The target is a nuclear transport factor 2 family protein from Streptomycetaceae, possibly one domain of a longer chain. Its binding site combines strands, loops and part of a helix, with aromatic and aliphatic side chains among polar ones. The binder is a 126-residue nanobody, numbered sequentially along its chain.

Target sequence: MPNPLTSKLSRSMFPSMSSDLSTTDSFLDAWASAELAGDAAALEPLLHERFRAVGPFGFLLDREQWLKRFADGLAYSAFSFSADEEAREVGGVTFVIGTQQQQGTYQGHRTDGAFRVSLALTGGPQWRLVGIHLSLRTPPTSPERQP

Starting nanobody: QVQLVESGGGLVQAGGSLRLSCAVSGRIDGNHVIGWFRQAPGKEREFVAGILLGSGYTYVADSAKGRFTISRDNAKNSVYLQMDSLKPEDTALYYCAAVYGPINGFPTKPEDFDYWGQGTQVTVSS

The two are predicted to dock like this:
Amino acid sequence: MPNPLTSKLSRSMFPSMSSDLSTTDSFLDAWASAELAGDAAALEPLLHERFRAVGPFGFLLDREQWLKRFADGLAYSAFSFSADEEAREVGGVTFVIGTQQQQGTYQGHRTDGAFRVSLALTGGPQWRLVGIHLSLRTPPTSPERQP
Amino acid sequence: QVQLVESGGGLVQAGGSLRLSCAVSGRIDGNHVIGWFRQAPGKEREFVAGILLGSGYTYVADSAKGRFTISRDNAKNSVYLQMDSLKPEDTALYYCAAVYGPINGFPTKPEDFDYWGQGTQVTVSS
């Protein structure tokens, strides 16, 4: 059962909880925490071996490229995800659509803003992220020069 | 490992049109962004327009919106800047630039780009 409190602000900042990833909510918390921490080692077991990502402008990334983002200079100072609707399960795949909010830098450039994000999860109770697709970024209210 | 060769510059009267081409070679794929920059005498290099080769997503600077269009022909490994309604203030040396990136933003600063052409001169007379 989805927890409404986890949909608002800080999935990545929940108090010390069990490391049980048997629910999609606990998976999303672990995922957001790994992203915020820039922790590729924590993120790796959450990604399916056939993982693919589509970035906000249409960049296509495989699993290795996605994991390498932090070593290549991505660093978040804030990262949260909240579901915008109930998760949908079809044929063993769980689809989550929500809003990712972030503050951070990539090689000295700000990445602040929000994205509508589609996540595809499979393999429960050991959920793994098979795909992530991000919308165009909505910058913060006082954005620096960015698309 | 990426080479960029601009062409199509020249002298044109105000109100006219010009099409710049950037021939791209080397290790190129759909995650590369190709951008056009320009530098007028005494000014800093400024972003004009860019395109992500794989998706075709384009971003055009405010100063060029409605007048300039960036496009690609992936079969010919070429990127084009169609410049219409040219003004004397468009006079500049125009550069093609490239960067490989899965990144969280669209690159628009000169320091975002790793490869540069030698440039092609555009001169707009009144």

All structures and binding effects here are computed, not measured.

At the start, the nanobody's CDR1 and CDR2 meet the target stretch from Phe57 to Leu60, while CDR3 reaches target Phe57, Gln65, Tyr76 and Tyr106. Changes always refer to the nanobody, and each variant is built on the best design so far, the incumbent.

## Variant 1

Against the target, Y57E+F106G+K109R is predicted to perform worse than the incumbent. Binder Tyr57 (CDR2) and Phe106 (CDR3) both rest on target Phe57, with Tyr57 also reaching Leu136, while binder Lys109 only grazes target His109. The variant cannot be placed reliably. Stripping both rings from a hydrophobic contact is a plausible cause, though the changes are not separated.

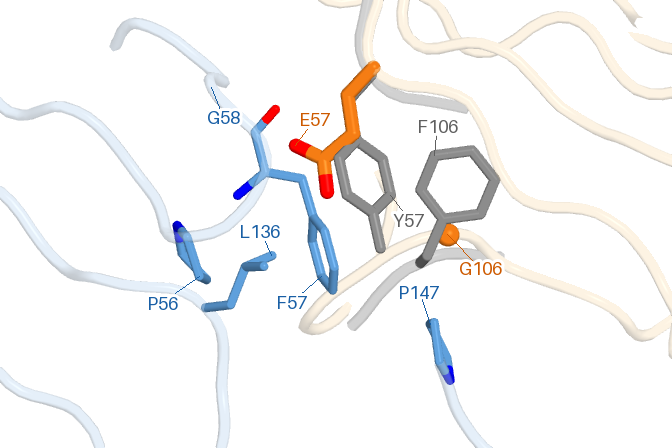
Y57E+F106G overlaid on the earlier pose near target Phe57 and Leu136, with old side chains gray, new ones orange and target residues blue. Throughout, dashed lines are the polar contacts of just the one model drawn; the text follows the consensus of the predictions, so the two can differ.

## Variant 2

N31H+L52R+Y59G is probably a worse binder, by prediction. In the incumbent, CDR1 Asn31 touches target Phe59 and hydrogen-bonds to the Leu60 backbone. CDR2 Leu52 covers target Phe57, Gly58 and Phe59, and binder Tyr59 meets target Pro147. No dependable pose emerges. Arginine may suit Leu52's nonpolar patch poorly, but the other changes could matter as much.

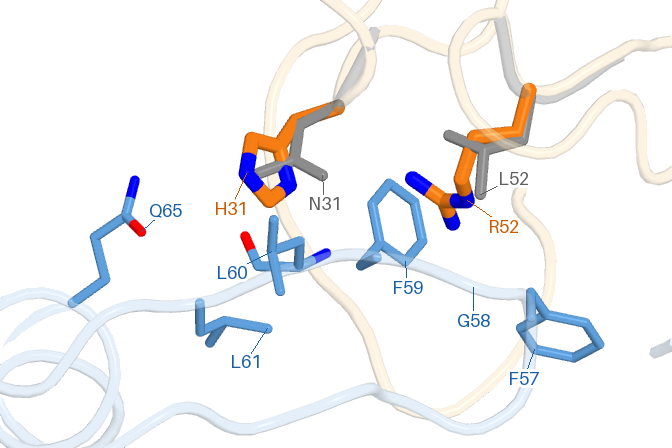
L52R+N31H overlaid on the earlier pose beside target Phe57, Gly58, Phe59 and Leu60.

## Variant 3

The predicted effect of L52F on binding is a decrease. This change alone leaves the pose uncertain, although it keeps a hydrophobic side chain facing target Phe57, Gly58 and Phe59. Shape therefore seems to matter: a rigid ring may not fit where the smaller, branched leucine does.

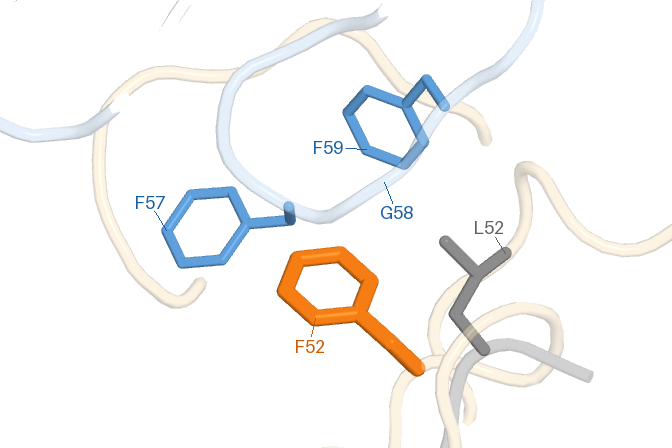
L52F beside target Phe57, Gly58 and Phe59.

## Variant 4

Benchmarked against the incumbent, V33K+Y57D+P102W ranks lower for predicted binding. CDR1 Val33 lies against target Phe59, binder Tyr57 against target Phe57 and Leu136, and CDR3 Pro102 brushes target Phe59, Leu61 and Tyr106. The variant has no reliable placement. It brings charges and a bulky ring to a largely nonpolar surface, and any of these could be responsible.

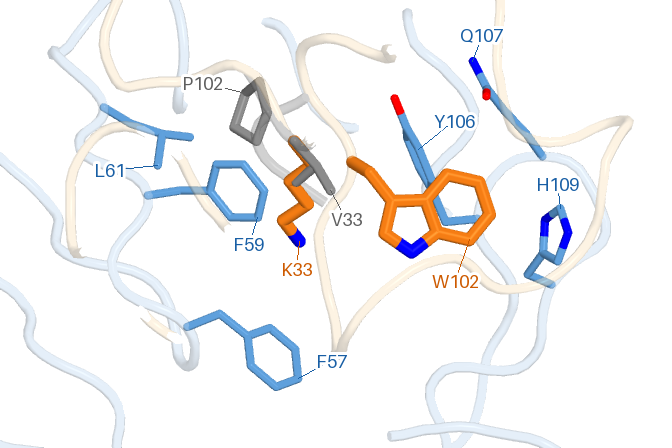
P102W+V33K overlaid on the earlier pose near target Phe59, Leu61 and Tyr106.

## Variant 5

If N31Y+S55N+Y57V is introduced, binding is expected to suffer. Binder Asn31 and CDR2 Ser55 hydrogen-bond to the target backbone at Leu60 and Phe57, respectively, and binder Tyr57 covers the target Phe57 side chain. The new pose is unresolved. Backbone hydrogen bonds need exact reach, so larger side chains may disrupt them, while valine offers less surface than tyrosine.

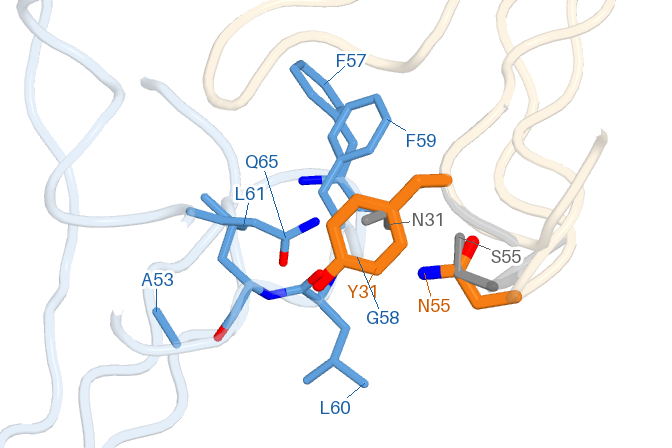
N31Y+S55N overlaid on the earlier pose near target Phe57, Phe59 and Leu60.

## Variant 6

Against the target, L52F+Y100G+T108S is modelled as performing worse than the incumbent. Besides replacing Leu52, it alters CDR3 Tyr100, which hydrogen-bonds to target Gln65, and Thr108, which skims target Pro147. The pose is again uncertain. L52F does this by itself, so little can be inferred about the other changes.

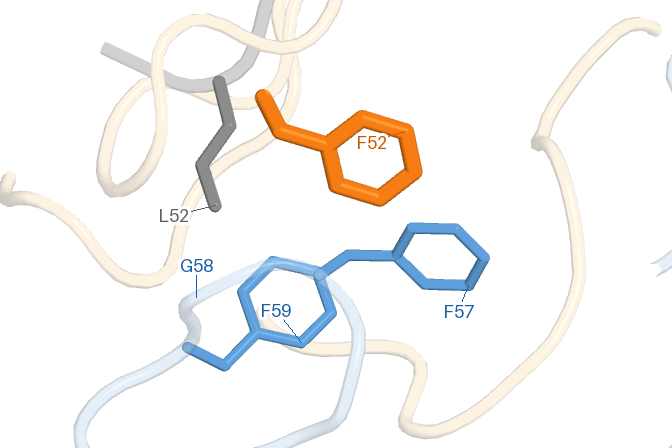
L52F near target Phe57, Gly58 and Phe59.

## Variant 7

The prediction marks G54A+G105Y+F106N as a probable weaker binder. CDR2 Gly54 has no steady target contact, CDR3 Gly105 lightly touches target Phe57, and binder Phe106 sits against that same ring. No trustworthy pose results. Trading Phe106 for a small polar residue may cost useful aromatic contact, though this is not isolated.

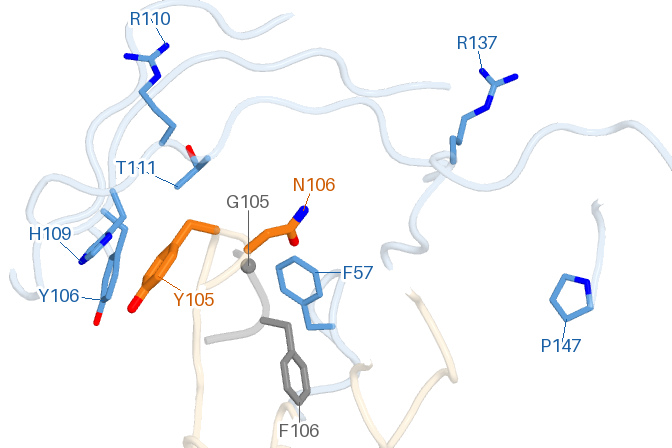
G105Y+F106N near target Phe57, Tyr106 and His109.

## Variant 8

For G105Y, the computed effect on binding is an increase. Where glycine only brushed target Phe57, tyrosine lies against target Tyr106 and His109, probably helping by giving those rings a surface to meet. This also points to G54A, F106N or their combination with it as the trouble in variant 7. G105Y is carried forward.

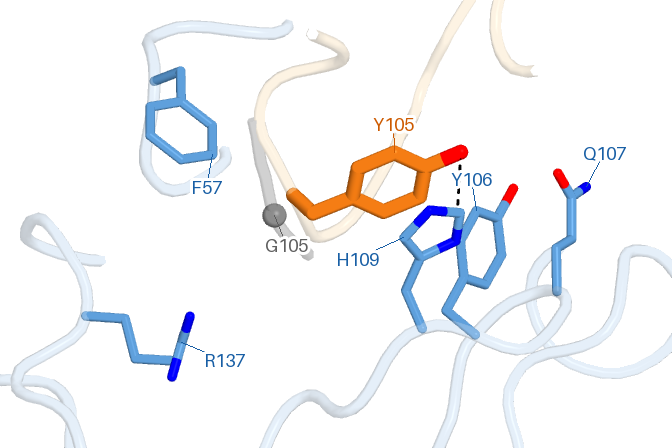
G105Y beside target Phe57, Tyr106 and His109.

## Variant 9

Compared with the new incumbent, Y100H+G101S+Y105F ranks lower for predicted binding. Binder Tyr100 now only grazes target Gln65, as does histidine. CDR3 Ser101 keeps glycine's faint contact with target Phe59 and adds one with Tyr106. Binder Phe105 meets target Tyr106 and His109 just as tyrosine does. Such similar contacts do not explain the decline.

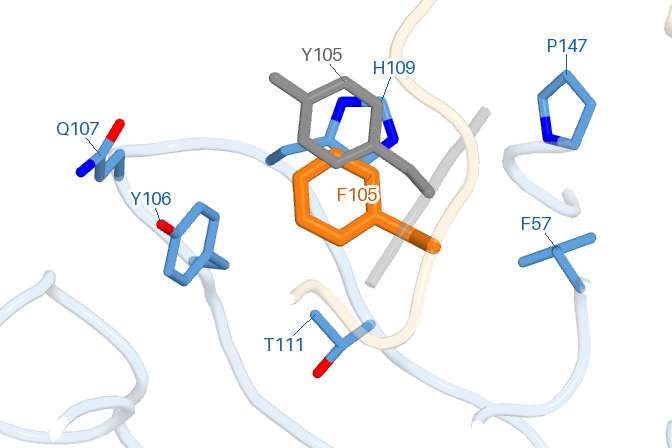
Y105F beside target Tyr106 and His109.

## Variant 10

If Y57L+I103V+Y105F is introduced, the predicted verdict is a large impairment. In the incumbent, binder Tyr57 contacts target Phe57 and Leu136, CDR3 Ile103 contacts target Phe59, and binder Tyr105 contacts target Tyr106 and His109. The variant cannot be positioned with confidence. Phe105 retains a pose in variant 9, which casts more suspicion on the smaller side chains at 57 and 103.

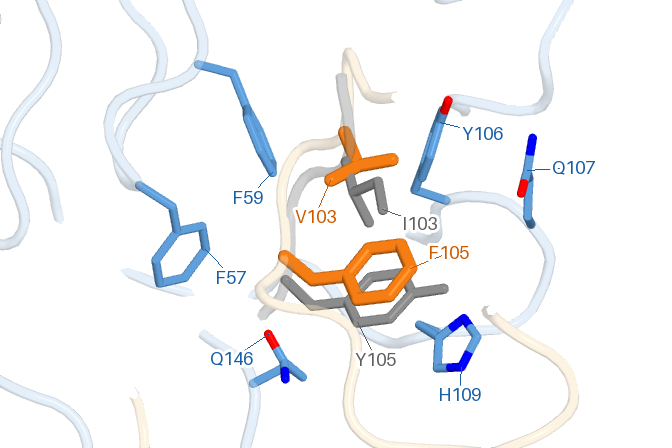
Y105F+I103V near target Phe59, Tyr106 and His109.

## Variant 11

Against the target, Y100N+G101Y+I103W is predicted to perform far worse than the incumbent. Binder Tyr100 and Gly101 make only glancing contacts with target Gln65 and Phe59, respectively, while Ile103 rests on Phe59. No reliable pose remains. Adding two large rings so close together may crowd CDR3, but no single change can be blamed.

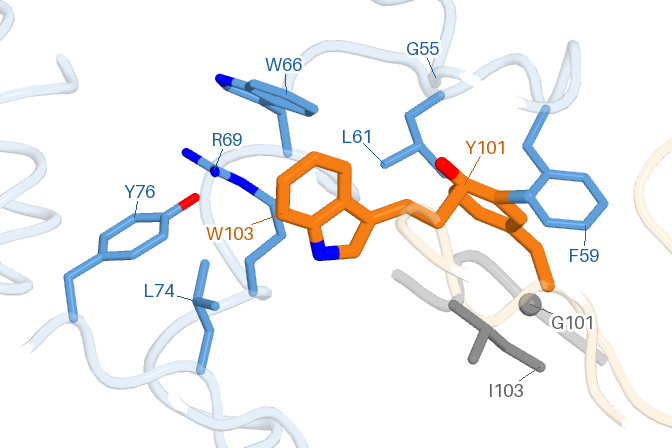
I103W+G101Y near target Phe59, Leu61 and Tyr76.

## Variant 12

H32Y+G101F+Y105S is, by prediction, probably a better binder. CDR1 position 32 has no steady target contact before or after. Binder Phe101 takes over the contact with target Tyr106 and His109 that Tyr105 supplied. Ser105 instead nestles against target Thr111, hydrogen-bonding to it and to the Arg110 backbone.

The pose shifts. Binder Asn104 leaves target Tyr106 to lie against Pro56 and Phe115 and hydrogen-bond to Gln102. Binder Val33 loses target Phe59, and binder Tyr57 loses target Leu136. Moving the ring to 101 plausibly lets CDR3 keep its aromatic contact while settling into new polar ones, though the credit belongs to the set. All three changes are carried forward.

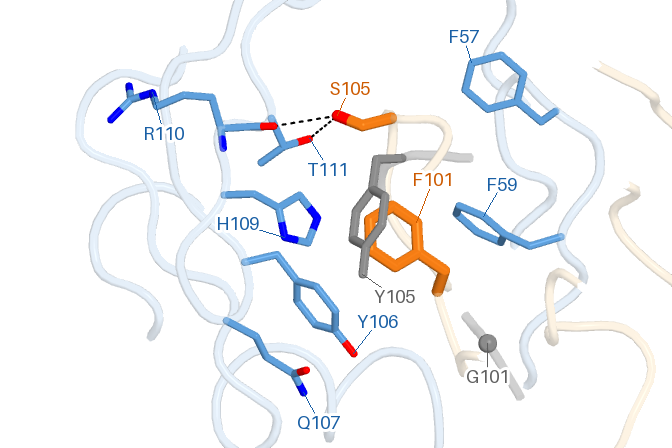
Y105S+G101F beside target Tyr106, His109, Arg110 and Thr111.

## Variant 13

The computed effect of Y57F+Y59R+D112V is an increase in binding. Binder Phe57 keeps tyrosine's contact with target Phe57, so the hydroxyl appears dispensable. Binder Arg59 grazes that ring, where Tyr59 no longer had a steady contact. In CDR3, Val112 sits against target His109, which aspartate hardly reached.

Meanwhile, binder Phe101 loses target His109, and Ser105 loses its bond to the target Arg110 backbone. Valine's nonpolar contact may help offset these losses, but it is not tested alone. This variant becomes the incumbent.

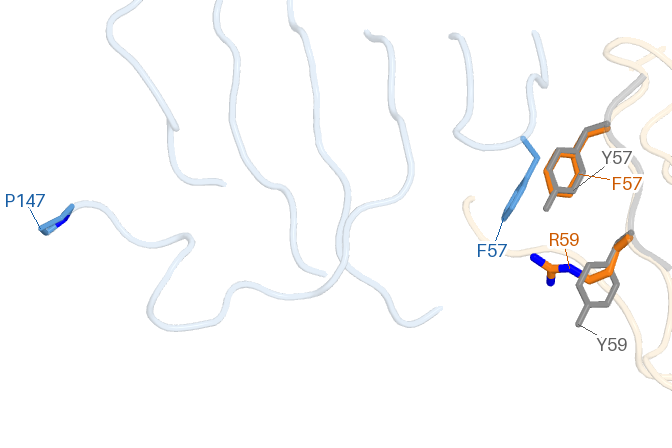
Y59R+Y57F near target Phe57 and Pro147.

## Variant 14

Benchmarked against the incumbent, L52Y+F101L+N104L ranks far lower for predicted binding. It alters binder Leu52 on target Phe57 to Phe59, Phe101 on target Tyr106, and Asn104 beside target Pro56, Gln102 and Phe115. The pose becomes uncertain. A ring at 52 recalls L52F, leucine at 101 is not aromatic, and leucine at 104 cannot make asparagine's hydrogen bond. Each may contribute.

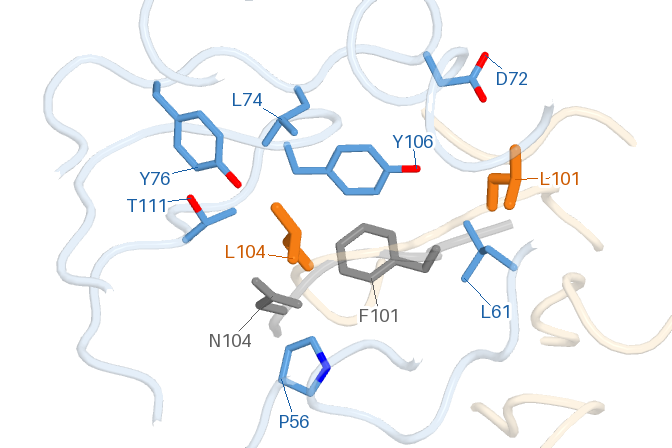
N104L+F101L near target Pro56, Tyr76 and Tyr106.

## Variant 15

If F101I is introduced, binding is expected to weaken. Isoleucine gives up phenylalanine's contact with target Tyr106 and merely brushes Phe59. The backbone of binder Tyr100 also loses its hydrogen bond to target Tyr106. Hydrophobicity alone seems insufficient here, and the flat ring may help hold the neighboring backbone in place.

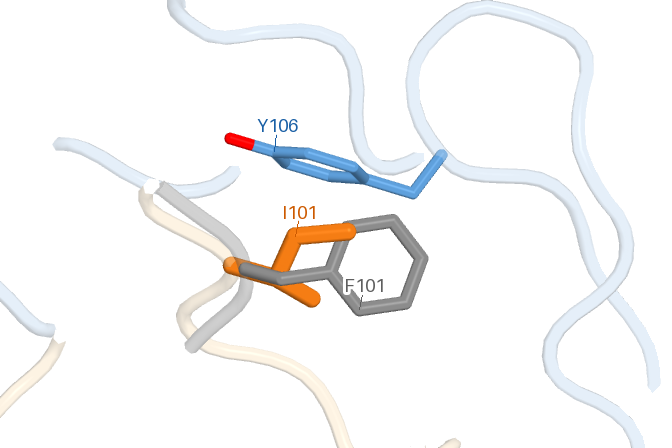
F101I beside target Tyr106.

## Variant 16

Against the target, F101D is predicted to perform far worse than the incumbent. Replacing the ring that meets target Tyr106 with a short, charged side chain leaves no dependable pose. The penalty exceeds isoleucine's, perhaps because a carboxylate is also costly to shield from water.

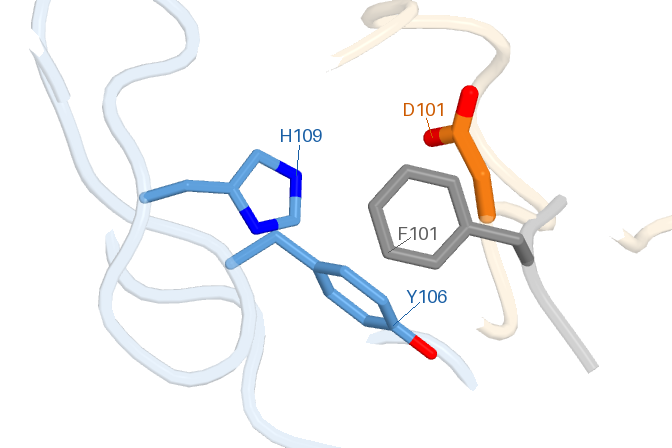
F101D near target Tyr106 and His109.

## Final design

The overall best is variant 13, which differs from the start by H32Y+Y57F+Y59R+G101F+G105S+D112V. It ranks far above the starting design for predicted binding, and its modelled interface is confident.

Final sequence: QVQLVESGGGLVQAGGSLRLSCAVSGRIDGNYVIGWFRQAPGKEREFVAGILLGSGFTRVADSAKGRFTISRDNAKNSVYLQMDSLKPEDTALYYCAAVYFPINSFPTKPEVFDYWGQGTQVTVSS

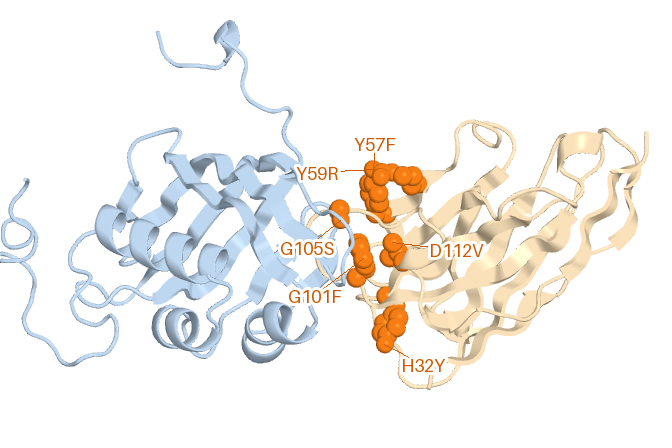
The final complex, with the target pale blue, the binder pale orange and side chains that differ from the start as orange spheres.

## What the target wants

Along the target stretch from Phe57 to Leu60, the predictions favor leucine at binder position 52 and aromatic rings at 57 and 106, with Pro102 against target Phe59 and Leu61. Small polar side chains, Asn31 and Ser55, bond to the target backbone.

Around target Tyr106, they favor phenylalanine at binder 101, supported by Ile103 and the Tyr100 backbone. In this arrangement, Ser105 lies against target Thr111, Asn104 bonds to target Gln102 beside Pro56 and Phe115, and binder Glu111 and Val112 flank target His109. Tyrosine at 105 helps in the earlier pose, with glycine at 101.

The clearest things to avoid, from single changes, are phenylalanine at binder 52 and isoleucine or especially aspartate in place of Phe101. Removing the rings at 57 or 106, or replacing Asn31, Ser55, Ile103 or Asn104, is also disfavored in the predictions, though only in combination with other changes.